# Reading a nanobody interface on the UPF0235 protein DD706_18810

The target was DD706_18810, a UPF0235 protein from Nitrospirota, and the sequence used here may be a single domain of it. The binder was a 113-residue nanobody. All the structures and outcomes below came from computation, and no affinity was measured.

Target sequence: MELARCVIERLEGIEIRIFIQPRASKTEMVGLHGEALKIRIASPPVDGQANAELCRYLARHVGVPQQCVQLISGFSSRQKRVFITGKTLAEIGAVLSKSPSLKNPEHPRGK

Starting nanobody: DVQLQASGGGSVQAGGSLRLSCVASQNIESFFLYGWYRQVPGSQRERVALIINDRTYYAGSVEGRFTISRDNAKNSIYLQMNNLKPEDSAVYYCRALDDDGYWGQGTQVTVSS

Modelled complex:
Amino acid sequence: MELARCVIERLEGIEIRIFIQPRASKTEMVGLHGEALKIRIASPPVDGQANAELCRYLARHVGVPQQCVQLISGFSSRQKRVFITGKTLAEIGAVLSKSPSLKNPEHPRGK
Amino acid sequence: DVQLQASGGGSVQAGGSLRLSCVASQNIESFFLYGWYRQVPGSQRERVALIINDRTYYAGSVEGRFTISRDNAKNSIYLQMNNLKPEDSAVYYCRALDDDGYWGQGTQVTVSS
Repeated sequence: MELARCVIERLEGIEIRIFIQPRASKTEMVGLHGEALKIRIASPPVDGQANAELCRYLARHVGVPQQCVQLISGFSSRQKRVFITGKTLAEIGAVLSKSPSLKNPEHPRGK
Repeated sequence: DVQLQASGGGSVQAGGSLRLSCVASQNIESFFLYGWYRQVPGSQRERVALIINDRTYYAGSVEGRFTISRDNAKNSIYLQMNNLKPEDSAVYYCRALDDDGYWGQGTQVTVSS
């Protein structure tokens, strides 16, 4: 999994590029969309609800308080940047790699 | 490229105050992170204060005494330092981050007992 394409390690934390797909039945990571992590969002598409759900979802999955996850760009866009403090790149990568969508279970390699 | 110019350091007695300023060579209003770090000789730079979006974060040793702020009209980042202590003596560096990270050259703060 090429998680490095969607993250940038900073001195103060980890920046993640996100592409959201709103109006989903549940919030879930889907895989990569270009150089962004694609996430379906169980929320209407705009007005801050999708942003709040995205940040809540990431905080839960990464294991940090909600205040450690901040949307830093793309407030009205499907392309967003999120900044996460309180975890290392390795810790965040380990959590994101456990997502079934990111493991690509339809095409497992036994090699 | 962005240049950051820090100023406002100096010598002050313990209990005193100083206000540091950091002026950017171009508009940094859209940056998501602004900060002050400090360093004593022989040690790594330590985080003092950050603004990330509109939230502020402080090192425990300065919380309640230091205040970080910014003024978008002046392209400036500030650190108000009150009730200064000798252990606050250091070179203070401003930082700004968006796609790239930038550092100022530093300004010396010396607090005598």

Residues are numbered sequentially along each chain, without an antibody numbering scheme.

The site on the target was built mostly from strands, which supplied R10, E15, Q70, L71, I72, R81 and F83. Loops added L11, E12 and T85, and a helix added Q67 and C68. The starting nanobody met this mix of charged, polar and hydrophobic groups with all three CDRs and some framework residues. Each variant was made from the best design so far and compared with it.

## 1. R55F

The binder's R55, in CDR2, lay against target Q67 and hydrogen-bonded to its backbone. Under R55F, predicted affinity moved upward, and the variant became the best design so far.

F55 still packed on Q67 but could not make the hydrogen bond. Binder Y57 also lost its bond to target Q70, and binder R95 stopped packing on target E12. The contacts alone did not explain the gain, though an uncharged ring may be cheaper to hold against the surface than a flexible, well-hydrated arginine.

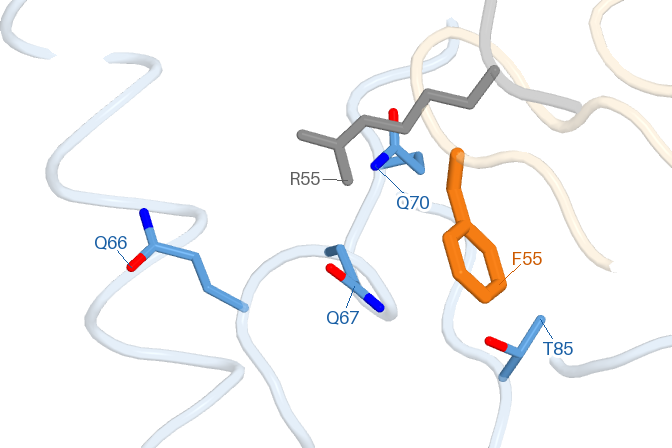
R55F near target Q67 and Q70, with the old side chain in gray, the new one in orange and target residues in blue. Here and below, any dashes link polar atoms that lie close in one sampled model; the text follows the consensus of the predictions, so the two can differ.

## 2. F32L

In CDR1, the binder's F32 rested on two hydrophobic target residues, I72 and F83. For the modelled complex, F32L was a strongly affinity-reducing change, and F32 stayed.

L32 reached I72 but no longer F83. Binder Y57 picked up a bond to the target's Q67 backbone and R95 packed on E12 again, without making up the loss. Leucine is hydrophobic too, so the likely problem was shape: it lacks the reach and flat face of a ring.

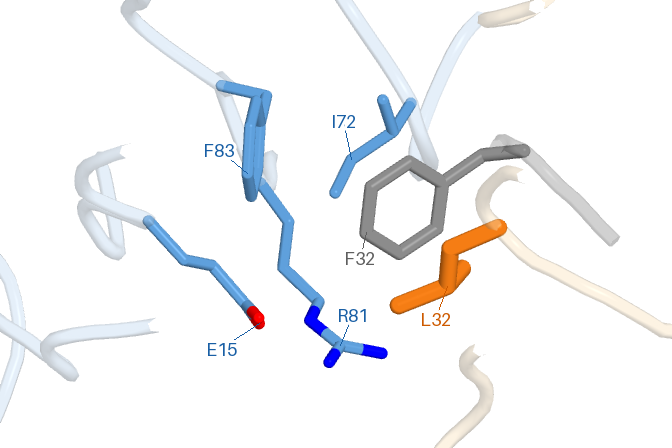
F32L beside target I72 and F83.

## 3. F32S + L97Y + D100Y

This variant replaced F32, the contact with target I72 and F83, along with two CDR3 residues. L97 packed on target R10, which D100 only grazed. The combination was expected to weaken binding greatly and was dropped.

No reliable bound arrangement emerged, so there were no new contacts to read. Shrinking F32 to a small polar serine was a plausible cause, but the two tyrosines may have contributed.

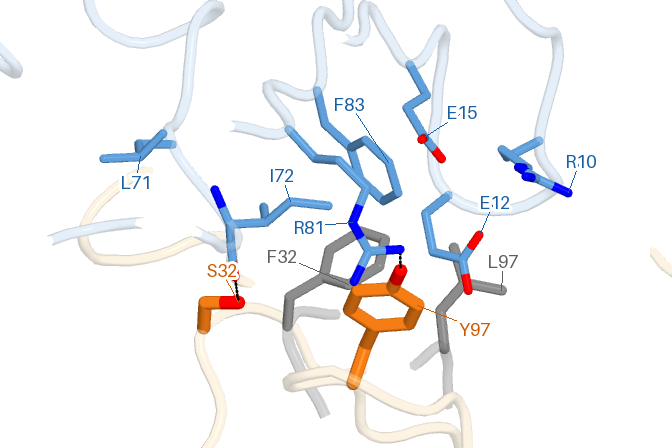
The F32S and L97Y swaps, with target R10, I72 and F83.

## 4. F32V

Here valine alone replaced the binder ring that lay across target I72 and F83. Predicted affinity moved sharply downward, leaving the R55F design in place.

Like leucine, V32 kept I72 and lost F83. New hydrogen bonds from binder N53 to target Q70 and from Y57 to the Q67 backbone did not rescue it. Covering F83 seemed to matter more than adding polar contacts nearby.

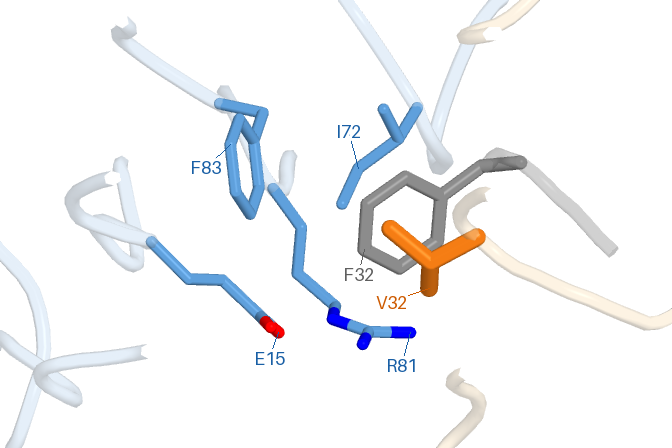
F32V beside target I72 and F83.

## 5. F32V + D54E

The same swap at the I72 and F83 contact was paired with a change to CDR2's D54, which only brushed target Q70. In the prediction, the pair was a strongly affinity-reducing change and was not kept.

V32 again touched only I72, and the same extra hydrogen bonds appeared. E54 found no lasting partner. Since F32V had been enough for a large loss, the longer acid showed no sign of compensating.

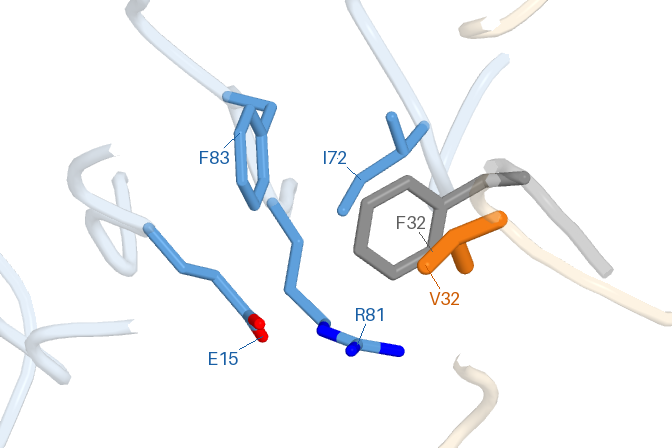
The F32V swap of this pair, with target I72 and F83.

## 6. F32Y + D54T + F55V

Before these swaps, binder F32 packed on target I72 and F83, D54 skimmed Q70, and F55 leaned on Q67. Together they were expected to leave binding about as it was, so the best design so far did not change.

Y32 held both hydrophobic partners and added a hydrogen bond to target E15. T54 remained marginal, V55 packed on Q67 and Q70, and N53 bonded to Q70. The result fit a need for an aromatic ring at position 32, although gains and losses among the swaps could have cancelled.

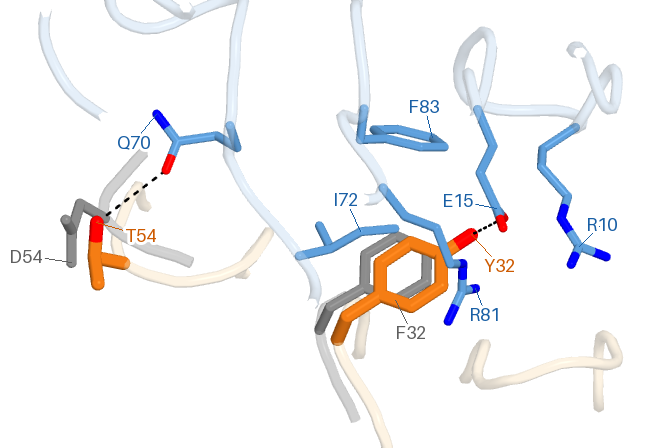
The F32Y and D54T swaps, with target E15, Q70, I72 and F83.

## 7. L33I + D98Y

The binder's L33, in CDR1, packed on target E12 and F83, while D98 in CDR3 used its backbone to hydrogen-bond to target R10. Under L33I + D98Y, computed affinity fell steeply, and neither swap was carried forward.

I33 kept the same partners, and R95 regained its packing on E12. The backbone at position 98, however, now bonded to target R81 instead of R10. The bulky tyrosine may have shifted CDR3, but this variant could not separate that from the effect of isoleucine.

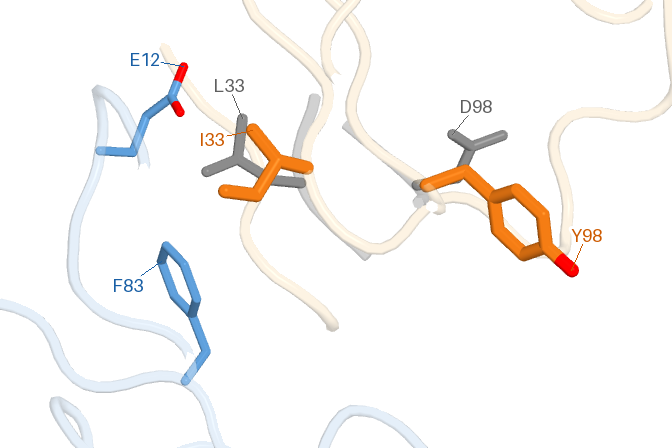
The L33I + D98Y variant, shown near target E12 and F83.

## 8. L50F + Y57N

Both CDR2 residues were doing little at this stage: L50 scarcely reached target E12, and Y57 had no consistent contact. For the modelled complex, the pair was an affinity-enhancing change, and it joined R55F in the best design so far.

F50 packed on target E12 and T85, while N57 stayed unengaged. Binder R95 gained packing on L11 and E12, N53 bonded to Q70, and framework R47 let go of the L11 backbone and E12. A larger ring filling spare room was the natural reading, though L50F was never tested alone.

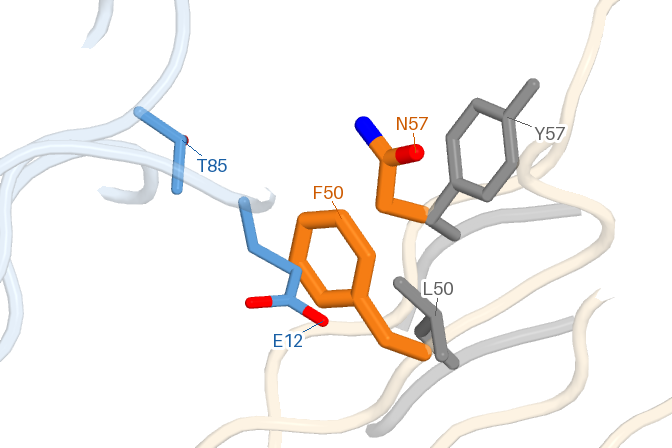
L50F + Y57N, with target E12 and T85.

## 9. F55R

Binder F55 now packed on both Q67 and Q70 of the target, and this swap restored the original arginine. F55R was expected to weaken binding, so phenylalanine stayed.

R55 touched the same glutamines without recovering its old backbone bond, and framework Y37 lost its packing on target L11. Phenylalanine had now beaten arginine in two backgrounds, which suggested that this patch preferred an uncharged packing surface.

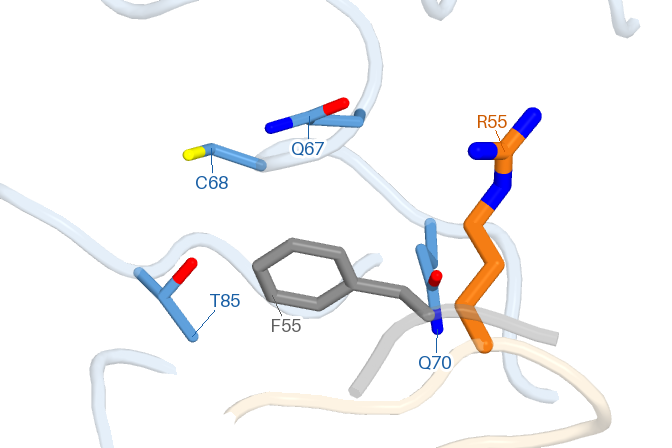
F55R beside target Q67 and Q70.

## 10. F55Y + L97S

These swaps changed binder F55, on target Q67 and Q70, and binder L97, on target R10. Predicted affinity did not move appreciably, and the variant was set aside.

Y55 extended its packing to target C68, whereas the shorter S97 hardly reached R10. Binder L33 also lost F83, and D98 lost its backbone bond to R10. Either both swaps were mild, or better coverage of the helix offset a looser CDR3.

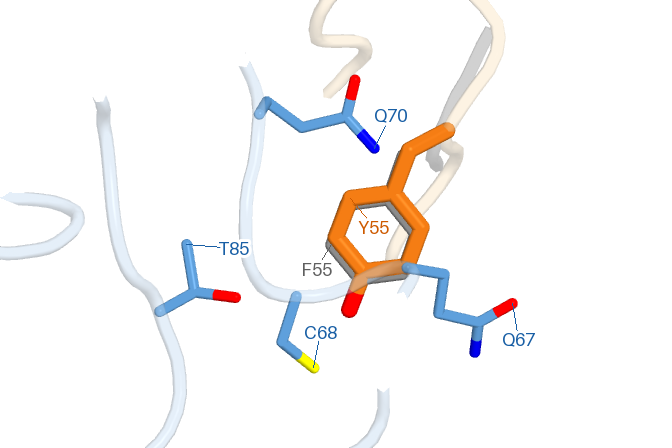
The F55Y swap, with target Q67, C68 and Q70.

## 11. Y34F + I52V + D98G

The binder's Y34, in CDR1, had no regular contact with the target. I52 in CDR2 packed on target Q70 and F83, and D98 made its backbone bond to R10. The modelled trio was an affinity-enhancing change, and all three swaps entered the best design so far.

F34 remained out of contact, V52 kept the same partners, and G98 kept the bond to R10, so the contacts offered no explanation. Glycine may have let CDR3 settle more comfortably, or valine may have fitted better, but no swap could be credited alone.

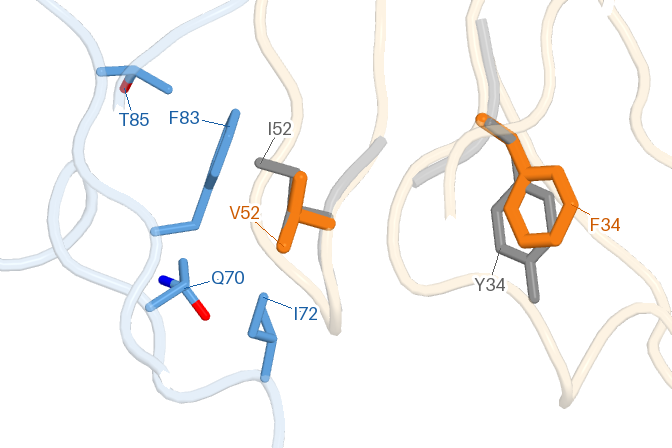
The I52V and Y34F swaps, with target Q70, I72 and F83.

## 12. V52S + G98Y

Binder V52 sat against target Q70 and F83, and the G98 backbone held R10. V52S + G98Y was expected to weaken binding substantially and was discarded.

S52 traded its packing for a hydrogen bond to Q70, and neighbouring N53 lost its bond to the target's L71 backbone. Y98 again switched from R10 to R81, while binder D100 gained a salt bridge to R10. Uncovering F83 and disturbing CDR3 were both plausible costs that the new polar contacts did not repay.

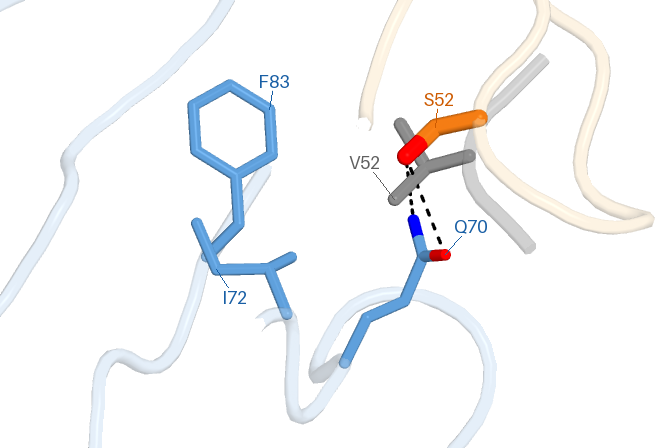
The V52S swap, with target Q70 and F83.

## 13. L33I

This time binder L33, which packed on target E12 and F83, was changed by itself. Under L33I, predicted affinity moved downward, and leucine was retained.

I33 touched the same residues, leaving no lost contact to blame. Isoleucine branches closer to the backbone and may have fitted less well. The drop was smaller than in variant 7, hinting that D98Y had added to that loss, although the backgrounds differed.

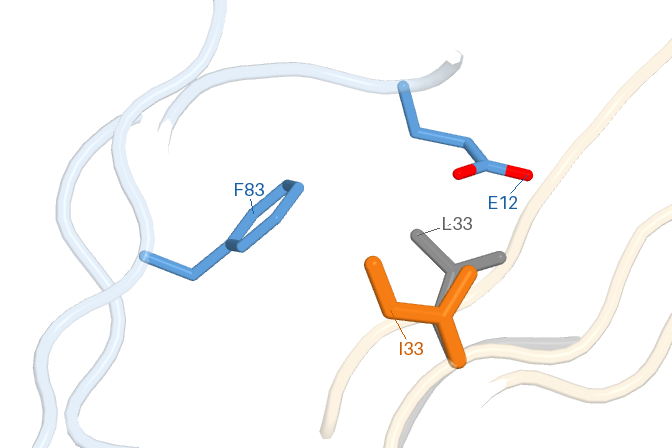
L33I beside target E12 and F83.

## 14. F32K + L33F

Binder F32 by now packed on target E15 as well as I72 and F83, and L33 lay on E12 and F83. In the prediction, the double swap was a strongly affinity-reducing change, and both original residues stayed.

The complex had no dependable modelled arrangement. Lysine brought charge to a largely hydrophobic spot, and phenylalanine added bulk where even isoleucine had been unfavorable. Either could have upset the fit.

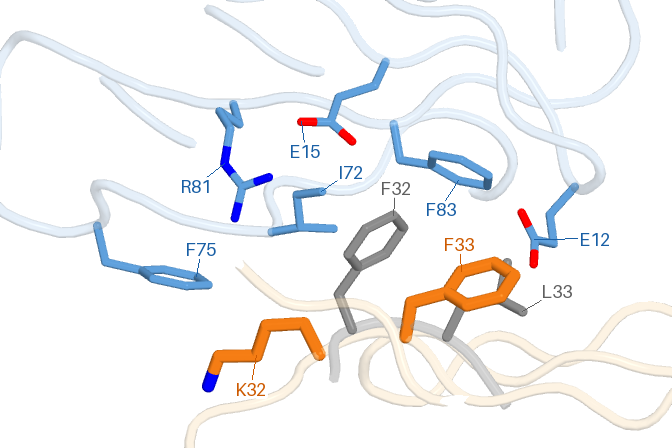
F32K + L33F, with target E12, E15, I72 and F83.

## 15. R95I

The binder's R95, at the base of CDR3, packed on target L11 and E12 and formed a salt bridge with E12. R95I was expected to weaken binding and was not adopted.

I95 made only glancing contact with L11, and framework W103 lost its packing there. Binder R47 took over packing and charge pairing with E12, and F32 gained contact with R10, which may have softened the loss. Arginine probably suited position 95 because its long stem covered L11 while its tip paired with E12.

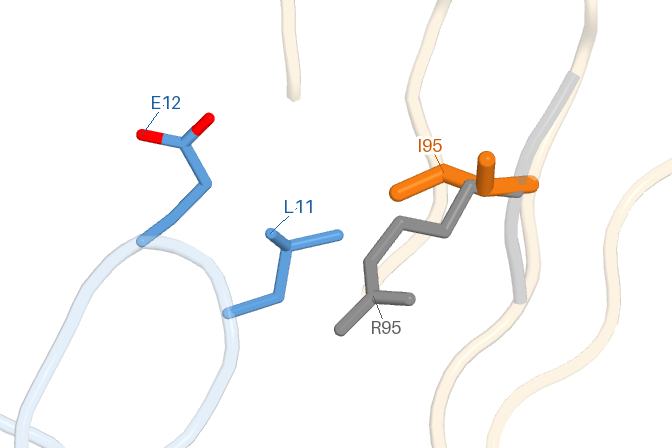
R95I beside target L11 and E12.

## 16. N53G + R95S

Binder N53 hydrogen-bonded to target Q70 and the L71 backbone, while R95 held L11 and E12. Under N53G + R95S, computed affinity dropped sharply, and the best design so far was unchanged.

No trustworthy docked structure resulted. The swaps removed polar anchors from both CDR2 and CDR3, which was probably too much to absorb, but their separate costs were unknown.

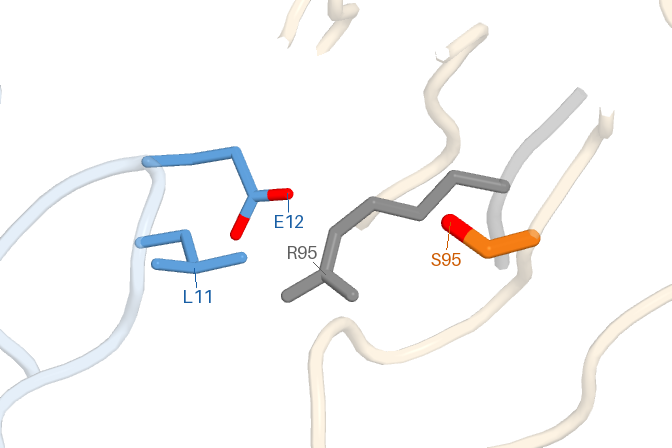
The R95S swap, with target L11 and E12.

## What this target wants from a binder

The best design overall was variant 11, carrying Y34F + L50F + I52V + R55F + Y57N + D98G relative to the start. It was predicted to bind far better than the starting nanobody, with a confidently modelled interface.

Final nanobody: DVQLQASGGGSVQAGGSLRLSCVASQNIESFFLFGWYRQVPGSQRERVAFIVNDFTNYAGSVEGRFTISRDNAKNSIYLQMNNLKPEDSAVYYCRALGDDGYWGQGTQVTVSS

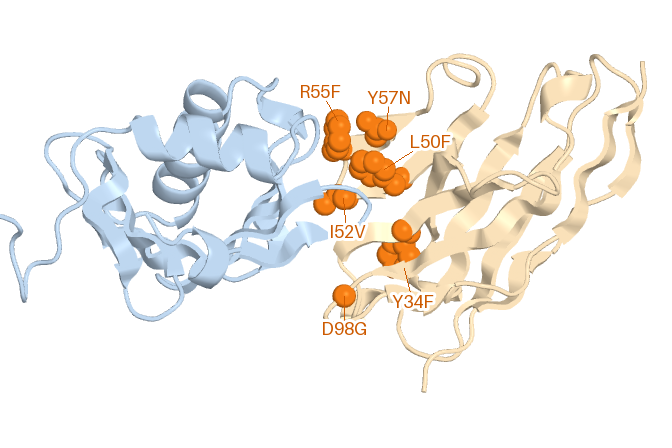
The final complex, with the target in pale blue, the binder in pale orange and side chains that differ from the start as orange spheres.

Above all, the predictions favored covering target I72 and F83 with an aromatic ring at binder position 32. Phenylalanine served, and tyrosine appeared tolerated. Leucine at 33 and a small hydrophobic residue at 52 completed the packing around F83. Position 55 favored an uncharged side chain against Q67, C68 and Q70, with phenylalanine best supported.

Around target L11 and E12, the predictions favored arginine at binder position 95, alongside F50, Y37 and W103. Binder N53 supplied hydrogen bonds to Q70 and the L71 backbone. Target R10 was held by L97 and the backbone of positions 98 and 99, with glycine at 98 in the best design.

The predictions argued against leucine or valine at 32, isoleucine at 33 or 95, and arginine at 55. Tyrosine at 98, serine at 32, 52 or 95, lysine at 32, phenylalanine at 33 and glycine at 53 were suspect too, though each was seen only in combination. Extra hydrogen bonds never made up for lost packing on F83 by position 32 or 52.